# Side-chain swaps in a nanobody against a DUF2442 protein

The target, a DUF2442 domain-containing protein from Bacillota (possibly one domain of it): MKSPDIIRAKVLDDYLIHITFENGEERIFDIKPYLKYPVFKPLKDEKEFNSYKIVDGTIEWSCGADLSTDTFYIESKALKNNAIM

The starting binder, a 124-residue nanobody: EVQLVESGGGLVRAGGSLRLSCAASLRTSGVAIEAMGWFRQDPGKEREFVAAIALYLDTTSYPDSVKGRFTISKDNARNAVYLQMNNLKPEDTAVYYCAVRVLVIGEPEDKIYWGQGTQVTVSS

Modelled complex:
């Protein structure tokens, strides 16, 4: 099955990203494991981490860092769609 | 670890109002507060769900016993939730507990943390 496209993303504290997919799923993704790679190192700067857009169903940062939609979908954790504990 | 600070309880006459507050602080990396809410408990009884809000999804939930009278709201800047309790009845008397559901990245199960509780007493 093909991963759904990303339609919205909001960067959070601690290098987390709240991602909304076109199928209505909401997920939390952690970019920290990728910061060791050279293309992602600029994201350690808060201004650079906040400089992103949704391009072709995935997230791309101004510095040129990106990941596939499949990576964002498979490696994220789904938010529960209820407010009950 | 998550710390919860509750406030706002007290004594009020039937028909009155109170506003409870709960603020959460996180010290651990790789976690996010997914939902916050309130439960209440009388001595010798099971804990009863009162209200909850999903912080990223903005959905709310209430049991029929409080619908229309209680409203939960959030302040994301303060990691806080508030419970506005209107038209209070003697049966609303209980210890009210703040609860937070925390999502841990890389773990399949969420963790729940509880506050110390605050007493609400509604007199006739």
């Amino acid at each position: 099955m093909k991963s759904p496209d990303i339609i919205r993303a909001k960067v959070l504290d601690d290098y987390l990203i709240h991602i909304t997919f076109e199928n209505g799923e909401e997920r939390i993704f952690d970019i920290k494991p990728y910061l060791k790679y050279p293309v992602f190192k600029p994201l350690k700067d808060e201004k650079e981490f906040n400089s992103y857009k949704i391009v072709d169903g995935t997230i791309e940062w101004s510095c040129g860092a990106d990941l596939s939609t499949d990576t964002f979908y498979i490696e994220s954790k789904a938010l529960k769609n209820n407010a009950i504990m | 670890e998550v710390q919860l600070v509750e406030s706002g309880g007290g004594l009020v006459r039937a028909g009155g109002s109170l506003r409870l507050s709960c603020a959460a602080s996180l010290r651990t990396s790789g976690v996010a507060i997914e939902a916050m809410g309130w439960f209440r408990q009388d001595p010798g009884k099971e804990r009863e769900f009162v209200a909850a809000i999903a912080l990223y999804l903005d959905t709310t939930s209430y049991p029929d016993s409080v619908k229309g009278r209680f409203t939960i709201s959030k302040d994301n800047a303060r990691n806080a939730v508030y419970l506005q309790m209107n038209n209070l009845k003697p049966e609303d008397t209980a210890v009210y507990y703040c609860a937070v559901r925390v999502l841990v990245i890389g773990e399949p199960e969420d963790k729940i943390y509880w506050g110390q509780g605050t007493q609400v007493t509604v007199s006739s």

The site combines a strand surface (target Leu12, Leu16, Glu26 and Ile28), a loop bearing Asp14, and the target's tail, from Lys77 to Met85. Numbering is sequential along each chain, not by an antibody scheme. All complexes here are computer models, and all outcomes are predictions drawn from them, not measurements.

Each mutant carries swaps in the binder and is compared with the parent, the best design so far.

## Mutant 1

Q: What follows from valine in place of Leu57 (CDR2) and tyrosine in place of Arg101 (CDR3)?

A: Computed binding goes down, and the model cannot place the mutant reliably. In the parent, Leu57 rests against target Glu26 and Leu79. Arg101 hydrogen-bonds to the tail's backbone and lies against target Met85, though its positive charge sits near target Lys80. Either swap could be responsible.

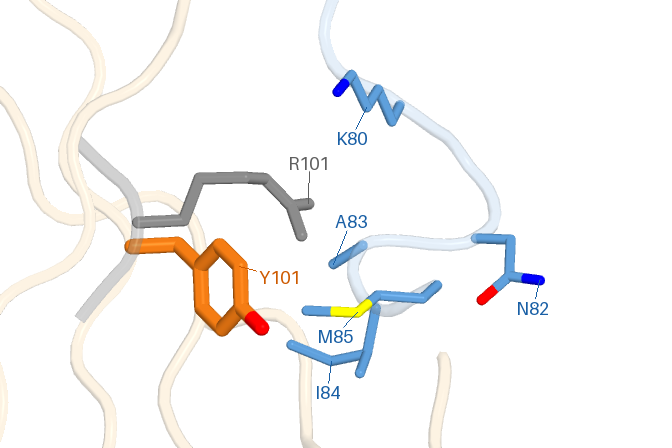
Tyrosine in place of Arg101 near target Lys80, Ala83, Ile84 and Met85, with the old side chain gray, the new orange and the target blue. The close-ups each come from a single predicted structure, whose polar contacts are dashed; the text follows the consensus of the predictions, so the two can differ.

## Mutant 2

Q: How does the binder fare with methionine in place of Gly37 (CDR1) and aspartate in place of Leu103 (CDR3)?

A: It underperforms in silico, with no dependable pose. Gly37 grazes target Met85, and Leu103 leans on target Lys77. Aspartate might pair with that lysine but gives up a greasy surface, while methionine may crowd the tail; the effects cannot be separated.

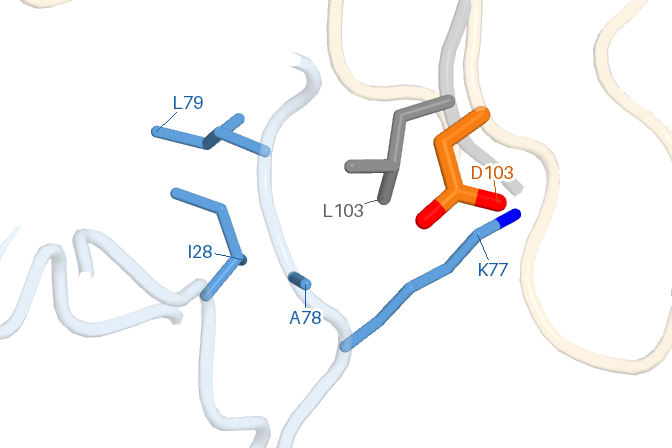
Aspartate in place of Leu103, overlaid on the parent's pose, with target Ile28, Lys77 and Leu79.

## Mutant 3

Q: What about glutamate in place of Gly37 and phenylalanine in place of Tyr56 (CDR2)?

A: The pair comes out behind in the prediction, its placement uncertain. Tyr56 covers target Leu12, Ile28 and Leu79, and phenylalanine keeps that ring. Adding bulk and charge at 37 is the more drastic change, but neither swap is isolated.

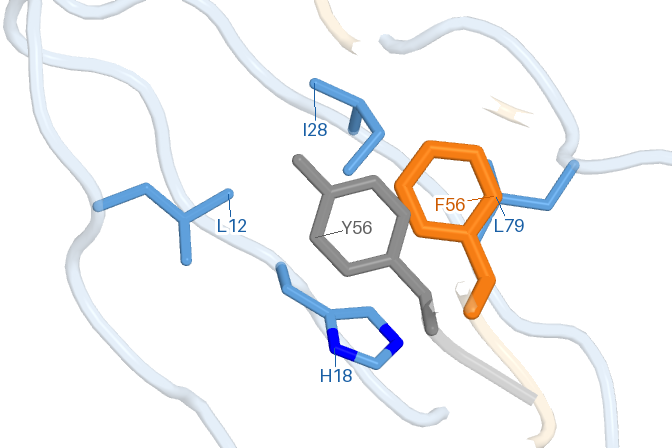
Phenylalanine in place of Tyr56, overlaid on the parent's pose, with target Leu12, His18, Ile28 and Leu79.

## Mutant 4

Q: Does isoleucine in place of Val104 (CDR3) matter?

A: Computed binding holds about level. Both residues hydrogen-bond to target Lys77 through their own backbone, so the extra carbon seems to have nothing to add.

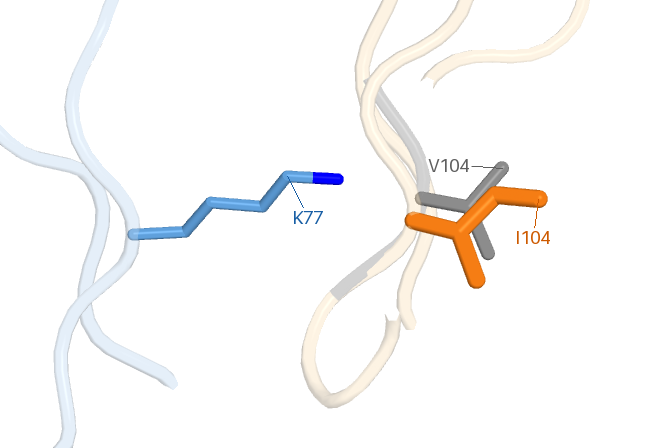
Isoleucine in place of Val104, beside target Lys77.

## Mutant 5

Q: What does glutamine in place of Leu103 do?

A: The predicted effect is negative, and no trustworthy pose emerges. This lone swap puts a polar amide where leucine meets target Lys77. Lysine has a long hydrocarbon stem, and the position probably needs a nonpolar side chain to lie against it.

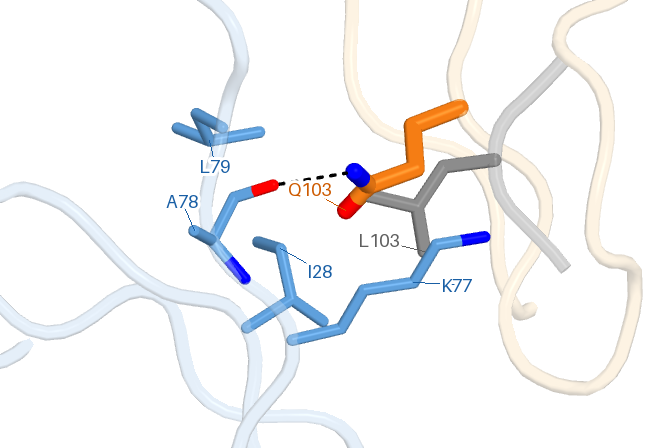
Glutamine in place of Leu103, with target Ile28, Lys77 and Leu79.

## Mutant 6

Q: How does tyrosine in place of Ser61 (CDR2) compare?

A: It ties with the parent in the prediction. Serine only brushes target Ala83, whereas tyrosine lies along Asn82, Ala83 and Ile84 and hydrogen-bonds to the Asn81 backbone. Binder Arg101 and Ile105 also gain contacts, but binder Ala54 and Leu57 lose some, so the changes may cancel.

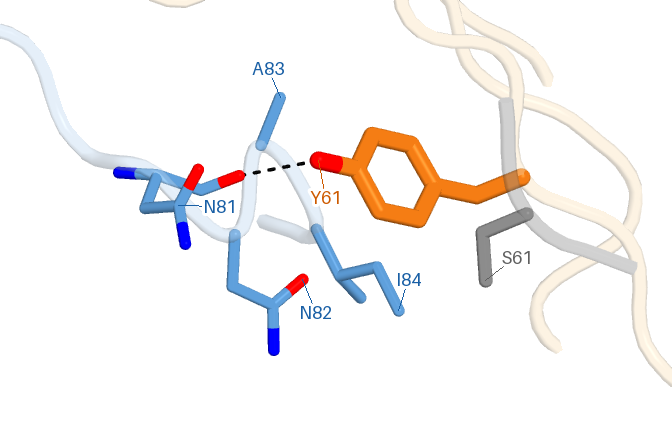
Tyrosine in place of Ser61, with target Asn81 through Ile84.

## Mutant 7

Q: What comes of tyrosine in place of Leu103 and glycine in place of Pro108 (CDR3)?

A: The mutant is inferior by the score and has no reliable pose. A broad ring may not fit where leucine meets target Lys77. Pro108 hardly reaches that lysine, but trading it for glycine could loosen the loop.

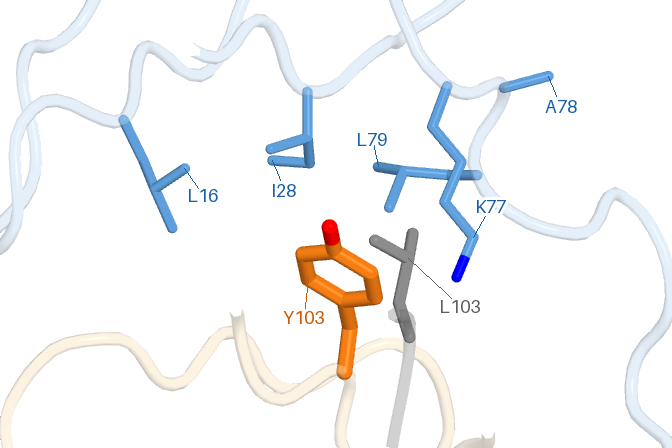
Tyrosine in place of Leu103, with target Leu16, Ile28, Lys77 and Leu79.

## Mutant 8

Q: What happens with serine in place of Thr59 (CDR2)?

A: The predicted effect is neutral. Both small, hydroxyl-bearing residues only skim the tail near target Ala83. Binder Leu103 picks up contact with target Ile28, but the starting design remains the parent.

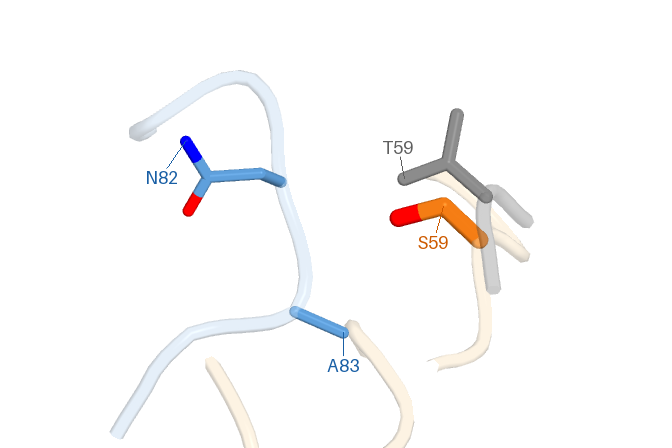
Serine in place of Thr59, near target Asn82 and Ala83.

## Mutant 9

Q: What is the result of serine in place of Arg101?

A: Computed binding goes up sharply, and this mutant becomes the parent. Arginine's charge no longer sits by target Lys80, and its hydrogen bonds to the Asn82 and Ile84 backbone go too. Serine bonds to the target Ala83 backbone and nestles against Ala83 and Ile84.

The tail's other contacts shift: Ala83 leaves binder Ala52 and Ala54 for Glu34, Ile84 meets binder Ala35, and Met85 meets framework Phe49. Less repulsion and more room probably both help, since tyrosine in mutant 1 also removes the charge but stays bulky.

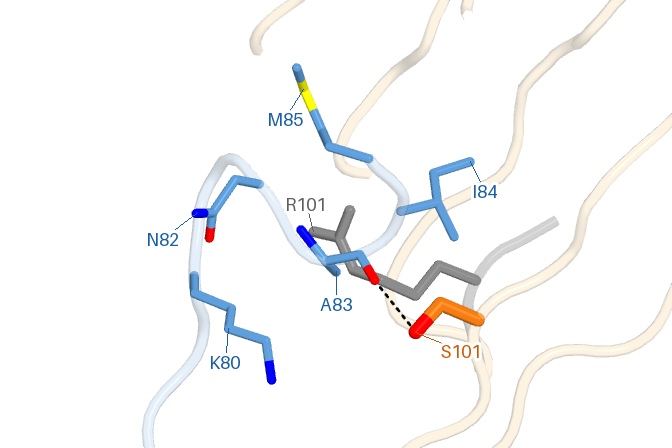
Serine in place of Arg101, with target Lys80 and Asn82 through Met85.

## Mutant 10

Q: With Ser101 carried forward, what does methionine in place of Leu103 do?

A: The two designs are about even in silico, and the parent stays. Methionine keeps the contact with target Lys77 and extends to Ile28 and Leu79, while the backbone of binder Glu109 bonds to Lys77. A flexible, nonpolar chain appears acceptable here, though its wider reach brings no clear gain.

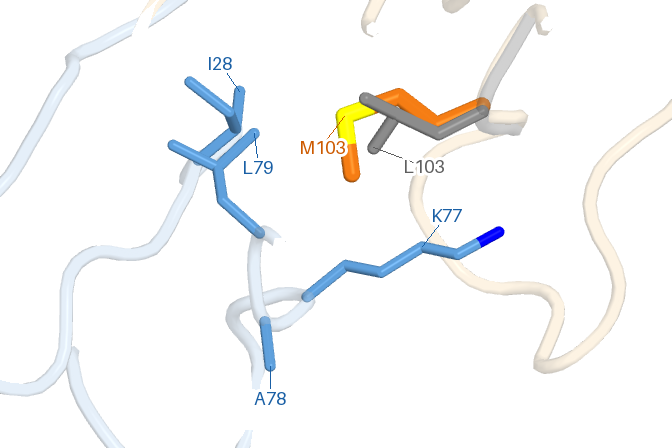
Methionine in place of Leu103, with target Ile28, Lys77 and Leu79.

## Mutant 11

Q: And glutamate in place of Ala54 (CDR2), together with methionine in place of Leu103?

A: This mutant comes out far behind in the prediction, without a credible pose. Methionine alone is neutral, which points to glutamate. Ala54 sits at the fringe of target Lys80 and Asn81, and a longer, charged group may lack room there despite the nearby positive charge.

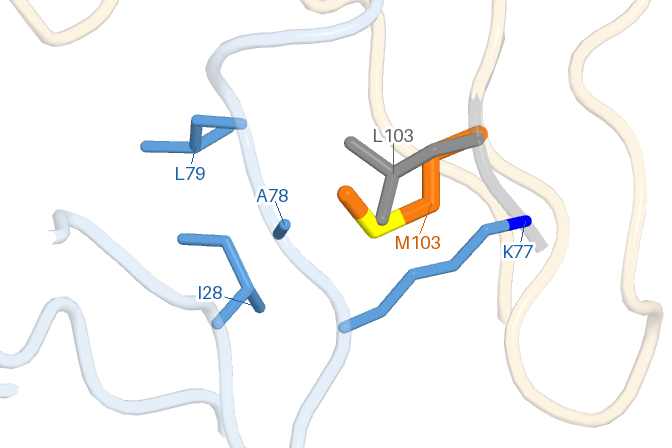
Methionine in place of Leu103, shown with target Ile28, Lys77, Ala78 and Leu79.

## Mutant 12

Q: How does proline in place of Gly37 fare?

A: Computed binding goes down steeply, and the pose becomes uncertain. Gly37 now just grazes target Ile84, so lost contact explains little. Proline may distort the binder's backbone or fill space the tail needs; crowding would also fit the methionine and glutamate mutants.

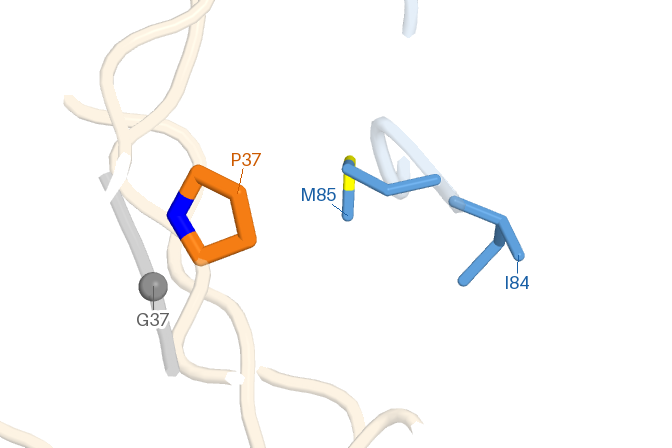
Proline in place of Gly37, near target Ile84 and Met85.

## Mutant 13

Q: What follows from valine in place of Leu103 and leucine in place of Pro108?

A: The predicted effect is strongly negative, with no settled pose. Valine is nonpolar but short, and may fail to reach target Lys77 as leucine and methionine do. Losing the proline could also reshape CDR3, so the cause stays open.

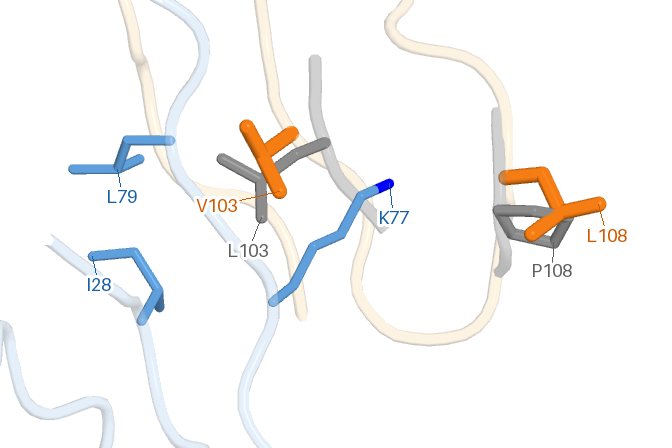
Valine in place of Leu103 and leucine in place of Pro108, with target Ile28, Lys77 and Leu79.

## Mutant 14

Q: What does isoleucine in place of Thr59 change?

A: The mutant underperforms in silico. In this parent, Thr59 hydrogen-bonds to target Asn81. Isoleucine has no hydroxyl and scarcely meets that residue, and binder Ser101 also loses its bond to target Ala83. The hydroxyl seems useful, consistent with serine being tolerated earlier.

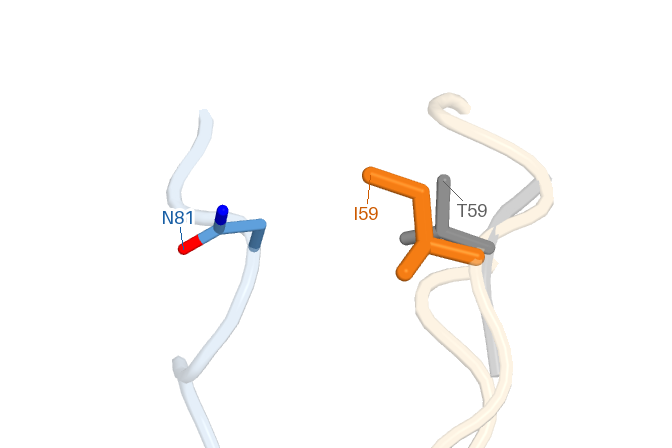
Isoleucine in place of Thr59, beside target Asn81.

## Mutant 15

Q: What about serine in place of Ala52 (CDR2) and tyrosine in place of Asp110 (CDR3)?

A: The pair is far inferior by the score. Tyrosine lies along the tail and bonds to its backbone, but Asp110's salt bridges to target Lys77 and Lys80 vanish. Serine weakens Ala52's contact with target Ile84, and binder Glu34 loses its bond to the Lys80 backbone. Lost charge pairing is a plausible cause, though serine may share the blame.

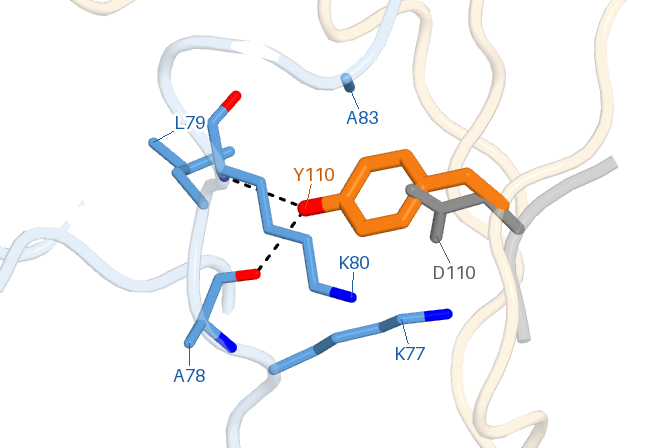
Tyrosine in place of Asp110, with target Lys77 through Lys80 and Ala83.

## Mutant 16

Q: How does the binder do with leucine in place of Ala32 (CDR1) and methionine in place of Leu103?

A: It outperforms the parent in silico and takes its place. Alanine barely reaches target Leu16, whereas leucine sits against both Leu16 and Ile28. Methionine again spans target Ile28, Lys77 and Leu79. Binder Tyr56 loses Ile28, and binder Ser29 its bond to target Lys32.

Since methionine alone is neutral, the gain probably comes from leucine covering the hydrophobic strand surface, perhaps with methionine's help.

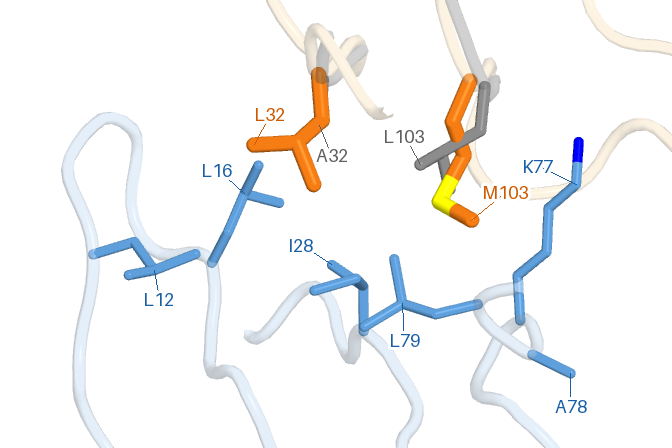
Leucine in place of Ala32 and methionine in place of Leu103, with target Leu12, Leu16, Ile28, Lys77 and Leu79.

## Mutant 17

Q: On the parent carrying Leu32, Ser101 and Met103, what comes of leucine in place of Gly37 and aspartate in place of Val104?

A: Computed binding goes down a long way. Aspartate keeps the backbone bond to target Lys77, and leucine only brushes target Ala83 and Ile84. Binder Glu34, however, loses its salt bridge to target Lys80 and its contact with Ala83. Bulk at 37 may nudge the tail, though aspartate is not tested alone.

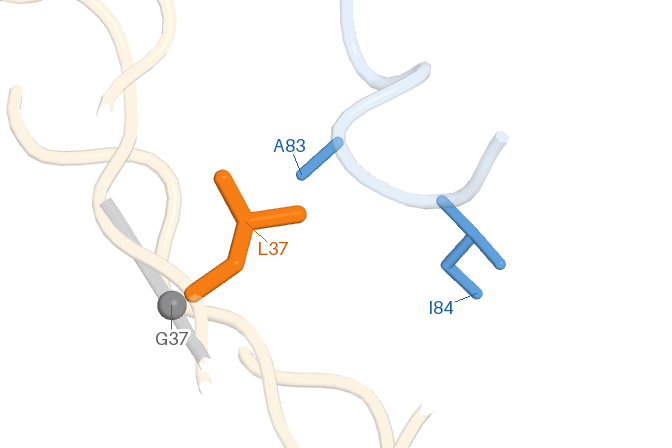
Leucine in place of Gly37, near target Ala83 and Ile84.

## Mutant 18

Q: Does glutamine in place of Val104 make a difference?

A: The prediction is essentially unchanged. As with isoleucine, the backbone bond to target Lys77 persists, suggesting that this side chain matters little.

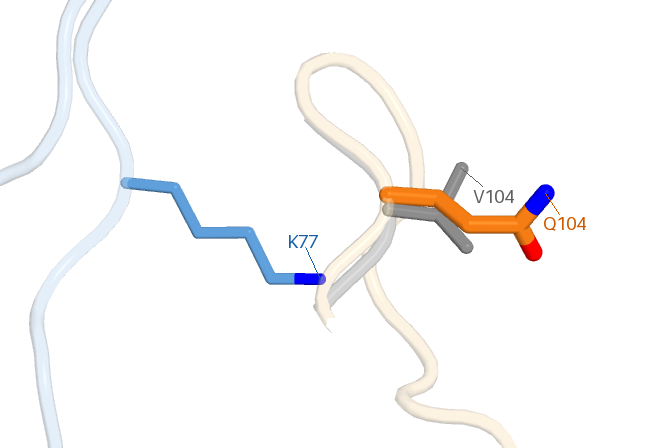
Glutamine in place of Val104, beside target Lys77.

## Mutant 19

Q: What does aspartate in place of Pro108 do?

A: The mutant is level by the score, and the parent stays. Like proline, aspartate remains at the edge of target Lys77, forming no salt bridge. Proline thus looks dispensable, hinting that position 103 is the trouble in mutants 7 and 13.

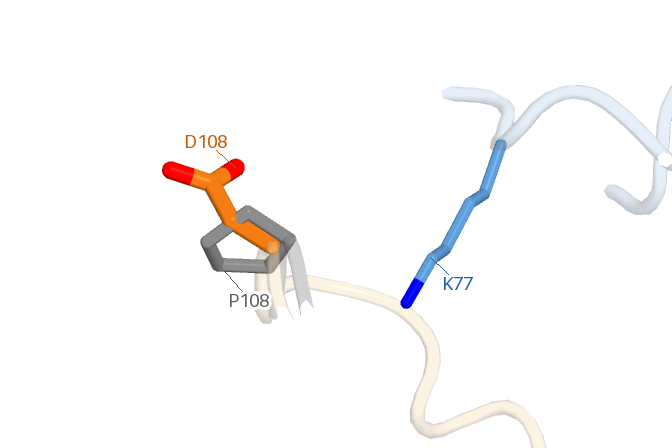
Aspartate in place of Pro108, near target Lys77.

## What the predictions favor

The best design is mutant 16, with leucine in place of Ala32, serine in place of Arg101 and methionine in place of Leu103. It comes out far ahead of the start in the prediction, with a confidently modeled interface.

Its sequence: EVQLVESGGGLVRAGGSLRLSCAASLRTSGVLIEAMGWFRQDPGKEREFVAAIALYLDTTSYPDSVKGRFTISKDNARNAVYLQMNNLKPEDTAVYYCAVSVMVIGEPEDKIYWGQGTQVTVSS

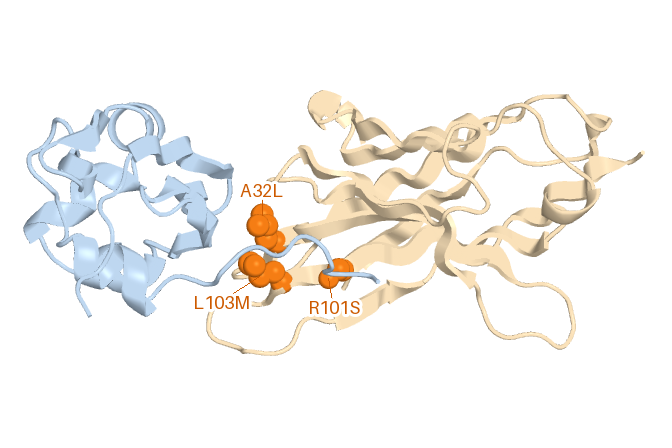
The final complex, with the target pale blue, the binder pale orange and the side chains that differ from the start as orange spheres.

On the strands, the predictions favor hydrophobic cover: binder Leu32 on target Leu16 and Ile28, and leucine or methionine at binder 103, against target Lys77. Binder Tyr56, Leu57 and Ile105 complete that cover, while Ser29 and Gly30 hydrogen-bond to target Asp14.

Along the tail, they favor small residues and well-placed polar groups: serine at binder 101, a hydroxyl at 59 for target Asn81, and the acidic Glu34 and Asp110 facing target Lys80, with Asp110 also reaching Lys77. Binder positions 61, 104 and 108 tolerate the single swaps tried.

They disfavor a long, positive side chain at binder 101, a polar one at 103, glutamate at 54 and isoleucine at 59. Every mutant that replaces Gly37 falls behind in the prediction, although only proline is tested alone. Extra contacts by themselves do not ensure better computed binding, particularly when existing salt bridges are lost.